# A minibinder against a Brachionus cystatin domain

The target is a cystatin domain-containing protein from Brachionus, and the binder is a 78-residue minibinder. All structures and binding changes here are a model's predictions for each variant's interface, not measurements.

Target sequence: MMTCGGLGQAQPVNEDIHDLVKQVKSQLATHAPGHENQDLEPISFRSQIVNGVNYFIKCKSGDQHVHLKVHKPLPHTQEGPTLTGVQTGKSDQDEVAFF

Starting design: EFTVEGAYTRKGDESILTVAMQRSDGRLVFYYLLKRRVRGGRVVYEVYGTPPRREYPREYRRFRRVVRREVRRFLRRQ

The predicted pose of the binder on its target:
């Protein structure tokens, strides 16, 4: 049985979120082919405490929006973030939610 | 402005407690991880976390209270 922290409220992005998106951008090739070649503009995010932090990030990608799920391990692991899920075909009116 | 939460995960012989405090902008300020593994019939514990610091002393005290509570719960689950 797994118990996770609650999903935080939506927040405007900051420099840390921009860095996360940059670090996982190439991983989009397997989740949402084509979007790895777009300029991604992070807009907002929500977070969840697990073993590490899950970030659910709303991004503009060309004329579409995509939602990224990024897992960042805790600092002591010295491991980078991983793209664990992507939702495509989102609109500007859609807010990130758990997935 | 600061939230603190605990999360519990179990994967095979490994149980992990994570407690983390985030600022309202999402930045991770403090964390504590307690990992329990069973190895060859023996229980092994590992602890990781933010090194001792003097930043945000009130928030750190709140964080430590939550860690203490969550560690107690974690150990009882075993």

The starting design lays four β-strands against the target. On the first, Y8 pairs backbone to backbone with target T3, while E5, A7 and T9 contact the target's N-terminal segment. The second strand rests on target I49, V50 and N51. In the loop that follows, R27 forms a salt bridge with target D16, and the third and fourth strands meet target L74, P75 and H76. All mutations are in the binder.

## G26Y+R27L

G26, in the binder's loop, grazes target Q11, F45 and Y55, and R27 pairs with target D16. With tyrosine and leucine in their places, predicted affinity falls sharply, and the model finds no reliable pose. Leucine cannot keep the salt bridge, and tyrosine may crowd the loop; either could be responsible.

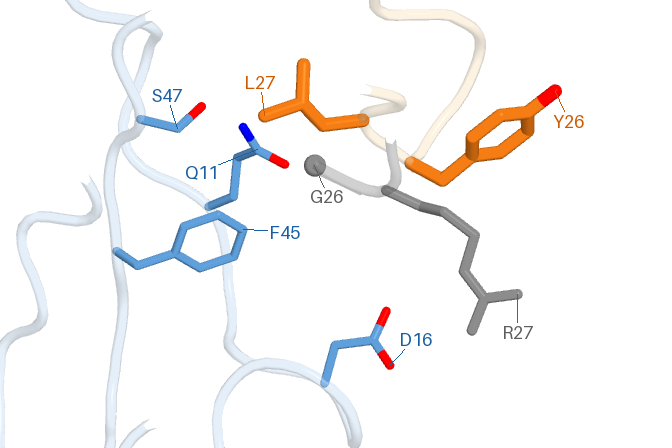
G26Y+R27L laid onto the earlier pose, with old side chains gray, new ones orange, and target Q11, D16, F45 and S47 blue. Dashes in these pictures mark polar contacts in a single prediction; a bond that most other predictions lack is treated as absent in the text.

## L28F+Y48P

This mutant enlarges L28, which lies against target P75, and puts proline in place of Y48, a fourth-strand partner of target H76. The modelled interface deteriorates severely, leaving the binder's placement uncertain. Proline lacks a backbone amide hydrogen and may disrupt the strand, although its effect cannot be separated from the phenylalanine's.

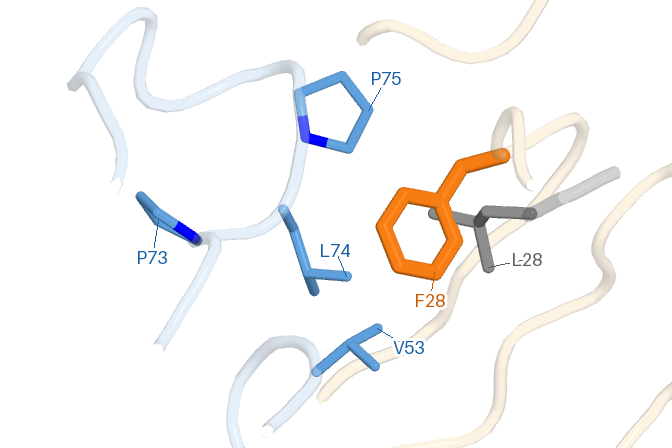
L28F beside target V53, P73, L74 and P75.

## G26T+L28W

Two loop residues grow together: G26, close to target F45 and Y55, and L28, on target P75. Predicted affinity falls far below that of the starting design, and no dependable pose emerges. The loop may need glycine's backbone freedom, or it may lack room for an indole ring.

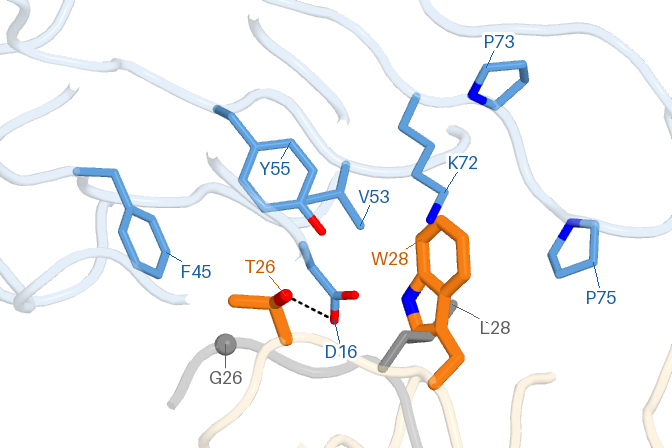
G26T+L28W among target residues including F45, V53, Y55 and P75.

## T9L+T18Y

T9 touches target M2, while T18 sits against target V50 and hydrogen-bonds to its backbone. When they become leucine and tyrosine, the modelled interface deteriorates greatly. The new contacts are uncertain, but tyrosine probably holds its hydroxyl too far out to reproduce threonine's hydrogen bond.

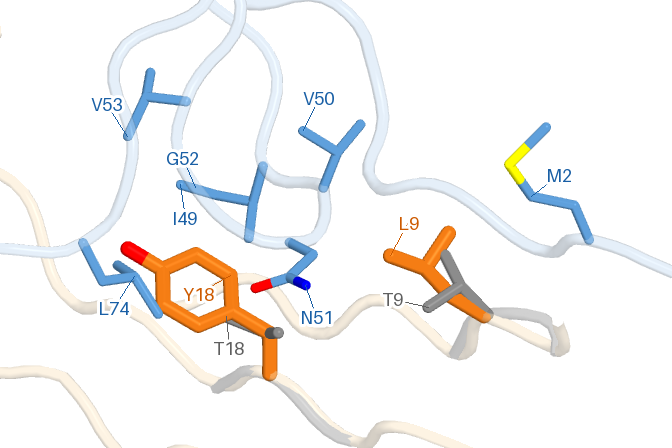
T9L+T18Y laid onto the earlier pose, near target M2, I49, V50, N51 and L74.

## I16Q+Q22V

On the second strand, I16, which contacts target N51, turns polar, and Q22, which contacts target I49, turns short and hydrophobic. The result is a steep fall in predicted affinity, with no settled pose. Either the loss of isoleucine's nonpolar surface or valine's shorter reach could explain it.

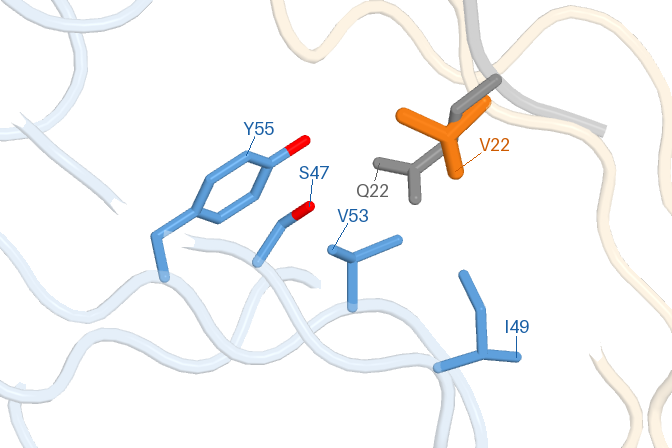
Q22V with target S47, I49, V53 and Y55.

## Y8R

Arginine replaces Y8, whose backbone hydrogen-bonds to that of target T3. Predicted affinity is essentially unchanged, and the starting design remains the best design so far. R8 only brushes target T3 and C4; elsewhere, binder T18 gains a contact with target I49, and binder L33 loses one with target H76. The tyrosine ring appears dispensable.

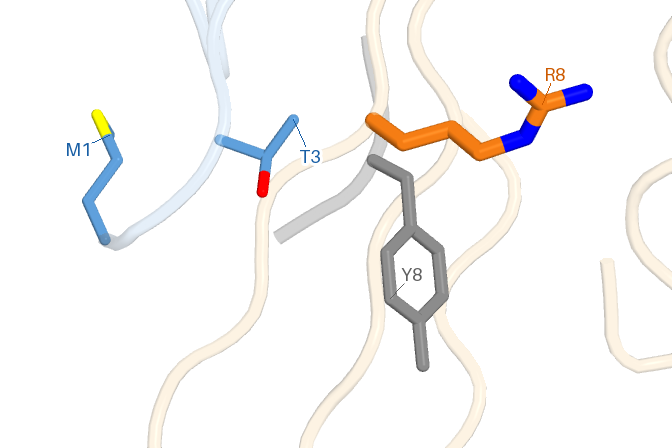
Y8R next to target M1 and T3.

## Y48H

Y48, resting on target H76, becomes a smaller aromatic residue, histidine. The modelled interface improves, and Y48H is carried forward in the best design so far. H48 still lies against target H76, while binder L33 loses its contact with that residue. The compact ring may fit its partner more comfortably, though the contacts alone do not explain the gain.

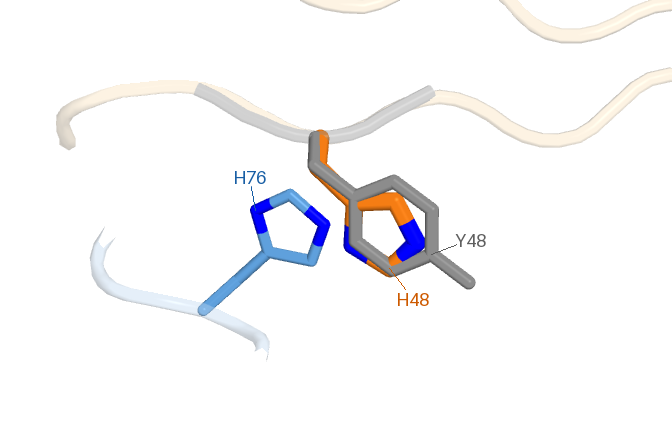
Y48H with target H76.

## E5Y

E5 hydrogen-bonds to the backbone of target G6. Changing it to tyrosine makes predicted affinity fall steeply, and the binder can no longer be placed with confidence. This single mutation suggests that the site favors a flexible carboxylate able to accept a backbone hydrogen bond, or has little room for a ring.

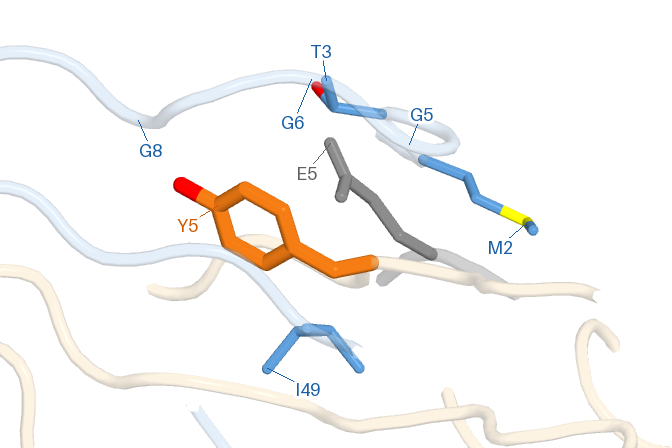
E5Y near target M2, T3, G5, G6, G8 and I49.

## A20Y+Y31W

A20 touches target I49, while Y31 lies across target L74, P75 and H76 and hydrogen-bonds to both the backbone and side chain of H76. Enlarging both binder residues causes a severe deterioration of the modelled interface, with no trustworthy pose. Tryptophan lacks tyrosine's hydroxyl, and a ring at position 20 may overfill a tight space.

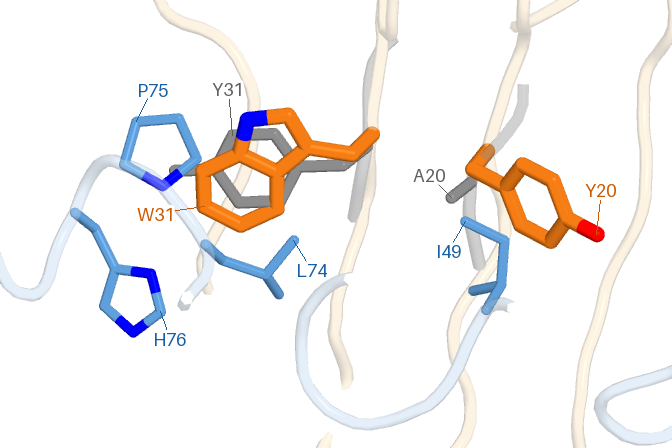
A20Y+Y31W with target I49, L74, P75 and H76.

## Y8W+G26L

Tryptophan replaces Y8, the backbone partner of target T3, and leucine replaces G26, which skims target Q11, F45 and Y55. Predicted affinity falls heavily, and the pose is unresolved. Every mutant lacking G26 has fared poorly, which casts suspicion on that change, but each also carries a second mutation.

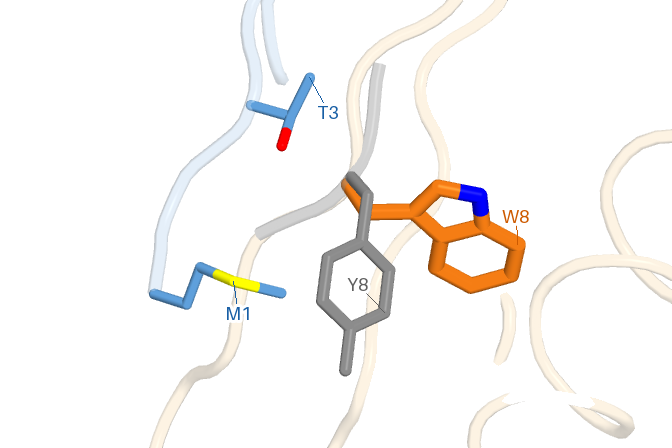
Y8W laid onto the earlier pose, beside target M1 and T3.

## A7L+A20P

A7 nestles among target C4, I49 and V50, and A20 also touches I49. With leucine at 7 and proline at 20, the modelled interface deteriorates badly and has no clear geometry. Leucine may hold the sheet away from the target, while proline could break the second strand's backbone pairing.

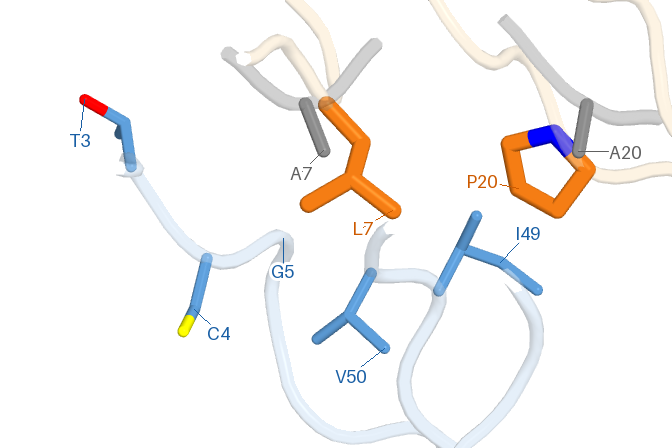
A7L+A20P near target T3, C4, G5, I49 and V50.

## A20L

Here A20 changes alone, presenting leucine to target I49 in place of a methyl group. Predicted affinity falls. L20 still contacts target I49, but the binder shifts: E5 and Y8 lose their hydrogen bonds to target G6 and T3, and A7 leaves target V50. Binder R27 gains a backbone hydrogen bond to target D16. The extra bulk seems to pry the first strand loose, showing how a mutation can preserve its own contact while costing others.

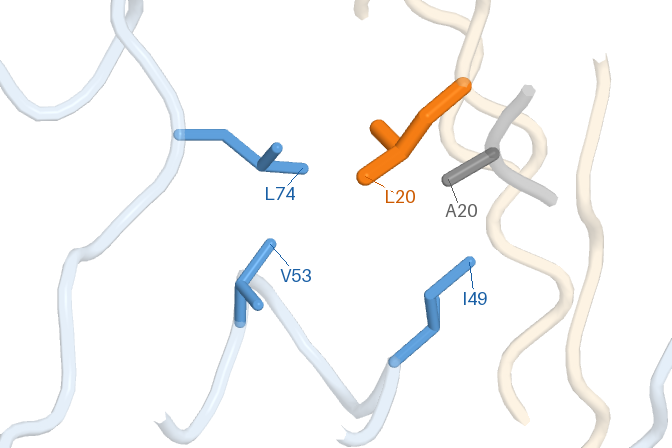
A20L with target I49, V53 and L74.

## H48M

Methionine replaces H48, the ring resting on target H76. The modelled interface deteriorates sharply, and no convincing pose remains. Since tyrosine and histidine both support this contact, a flat ring probably suits the target's histidine better than a flexible chain does.

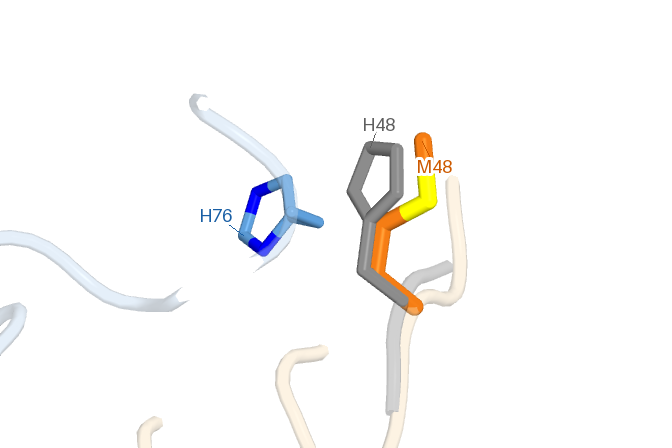
H48M beside target H76.

## T9V+R10N

This mutant alters T9, against target M2, and R10, whose backbone pairs with target M1. Predicted affinity falls a long way, leaving the new contacts undefined. Valine keeps threonine's shape but loses its hydroxyl, and asparagine is a poor strand former, so either might unsettle the pairing.

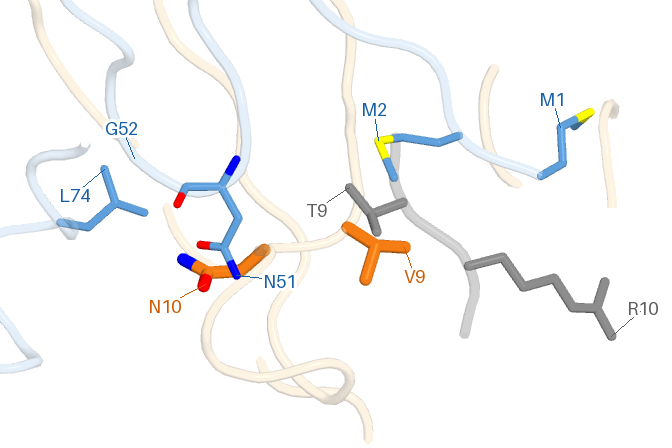
T9V+R10N laid onto the earlier pose, with target M1, M2, N51, G52 and L74.

## E5M+Q22T

E5 hydrogen-bonds to the backbone of target G6. In the best design so far, Q22 hydrogen-bonds to target S47 as well as touching I49. Substituting methionine and threonine makes the modelled interface deteriorate greatly, with no reliable placement. Both hydrogen bonds are plausibly lost, as methionine is a poor acceptor and threonine is short.

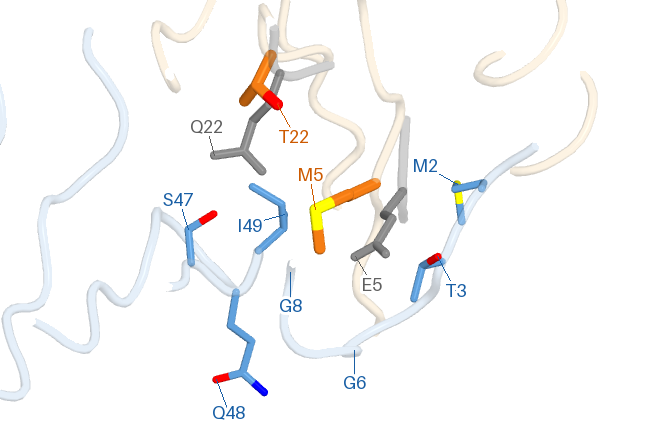
E5M+Q22T among target residues including T3, G6, S47 and I49.

## Q22H

Q22, the partner of target S47 and I49, now becomes histidine with no other change. A large fall in predicted affinity follows, and the pose is uncertain. Histidine can form hydrogen bonds too, so polarity alone seems insufficient: glutamine's reach and flexibility probably matter.

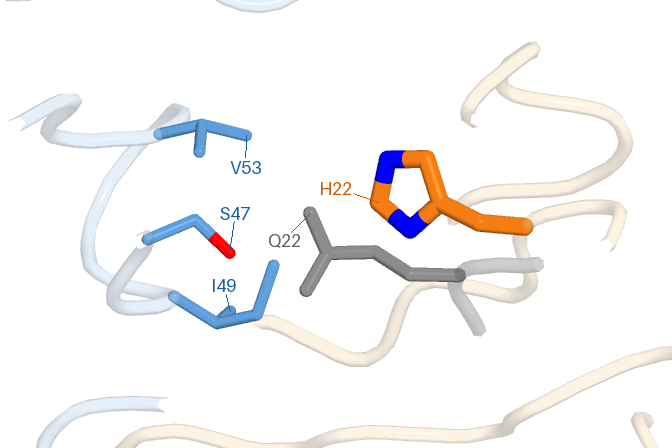
Q22H with target S47, I49 and V53.

## G6A+L33F

Binder G6, in marginal contact with target G5, gains a methyl group, and L33, against target L74, becomes aromatic. Predicted affinity rises, and both mutations join Y48H in the best design so far.

F33 reaches both target L74 and H76, whereas A6 only grazes target C4 and G5. Binder E5 gains a contact with target I49, and Y31 gives up its packing against target H76. The broader ring is a plausible source of the gain, but alanine may also steady the first strand, and neither is tested alone.

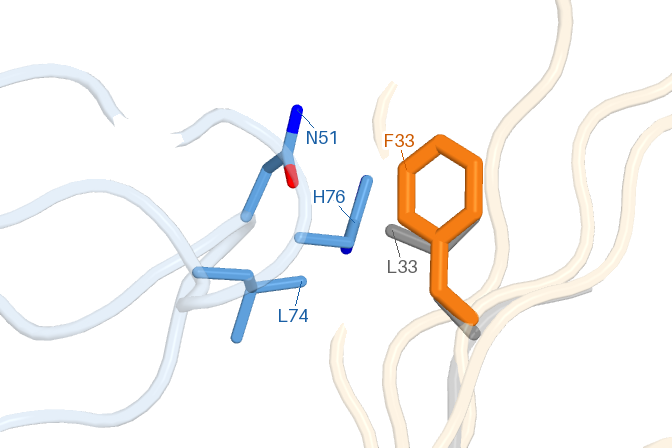
L33F near target N51, L74 and H76.

## S24P

Proline replaces S24, a loop residue that lightly touches target Q11. The modelled interface improves, making this mutant the best design so far. The backbone of P24 now hydrogen-bonds to target Q11. Proline restricts backbone rotation and may hold the loop so that its carbonyl faces the target.

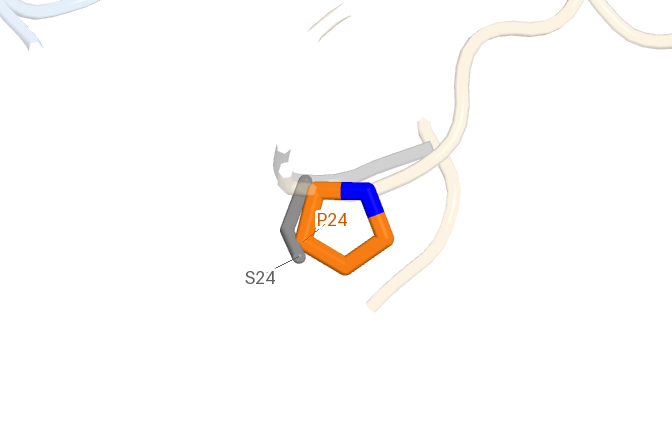
S24P, with no target residue close enough to be drawn.

## Y8R+V29L

Y8, paired with and lying against target T3, becomes arginine, while V29, a third-strand residue with no persistent target contact, becomes leucine. Predicted affinity rises, and both mutations are kept. R8 retains the backbone hydrogen bond, and L29 has no stable target partner, so the contacts do not explain the gain. Y8R alone is neutral in the starting design, which suggests either an effect of leucine on the binder's fold or a better fit for arginine in this background.

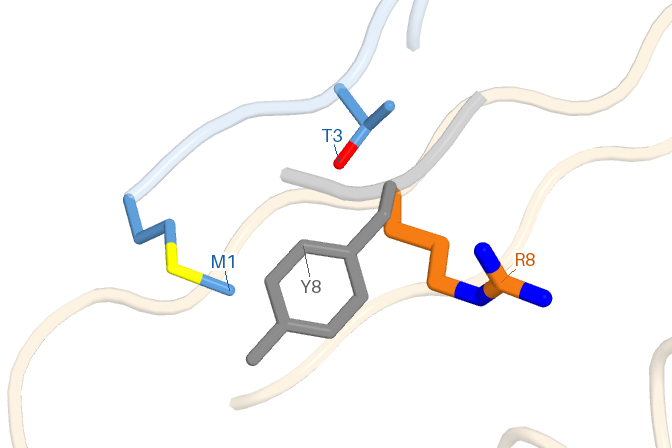
Y8R beside target M1 and T3.

## G6A+Y8R+S24P+V29L+L33F+Y48H

The best design overall carries these six mutations. Its interface is confidently modelled, and its predicted affinity is far above that of the starting design.

Final design: EFTVEAARTRKGDESILTVAMQRPDGRLLFYYFLKRRVRGGRVVYEVHGTPPRREYPREYRRFRRVVRREVRRFLRRQ

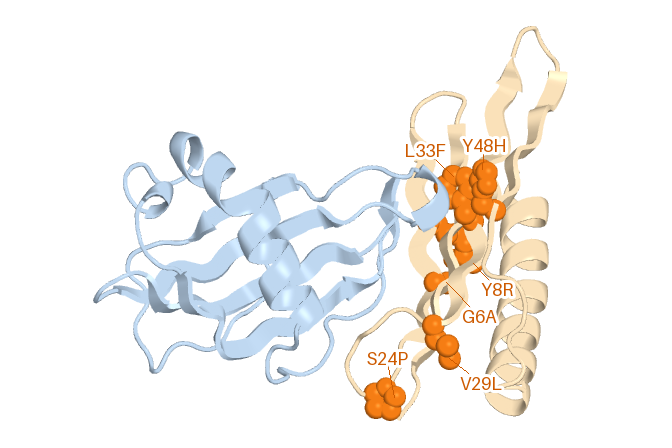
The whole final complex, with the target pale blue, the binder pale orange, and side chains that differ from the start as orange spheres.

## What the target wants from a binder

The predictions favor a strand that pairs with the target's N-terminus, through the backbones of binder positions 8 and 10 against target T3 and M1. Position 8 accepts tyrosine or arginine. Around target I49, they favor small residues: alanine at binder position 20 and probably at 7. Glutamate at 5 and glutamine at 22 complete this patch. In the final model both touch target I49, with E5 also against target G5 and Q22 hydrogen-bonded to target S47.

At target L74, P75 and H76, the predictions favor aromatic side chains: tyrosine at binder position 31 for packing and hydrogen bonding, phenylalanine at 33, and histidine at 48. The binder's loop does best with proline at 24, while retaining G26, the R27 salt bridge to target D16, and L28 against target P75, although those three are changed only in double mutants.

The changes to avoid, by these predictions, are added bulk facing target I49, replacement of the binder's E5 or Q22, and loss of the ring at position 48. With less certainty, the same holds for larger residues at 26 and 28 and for proline within a strand.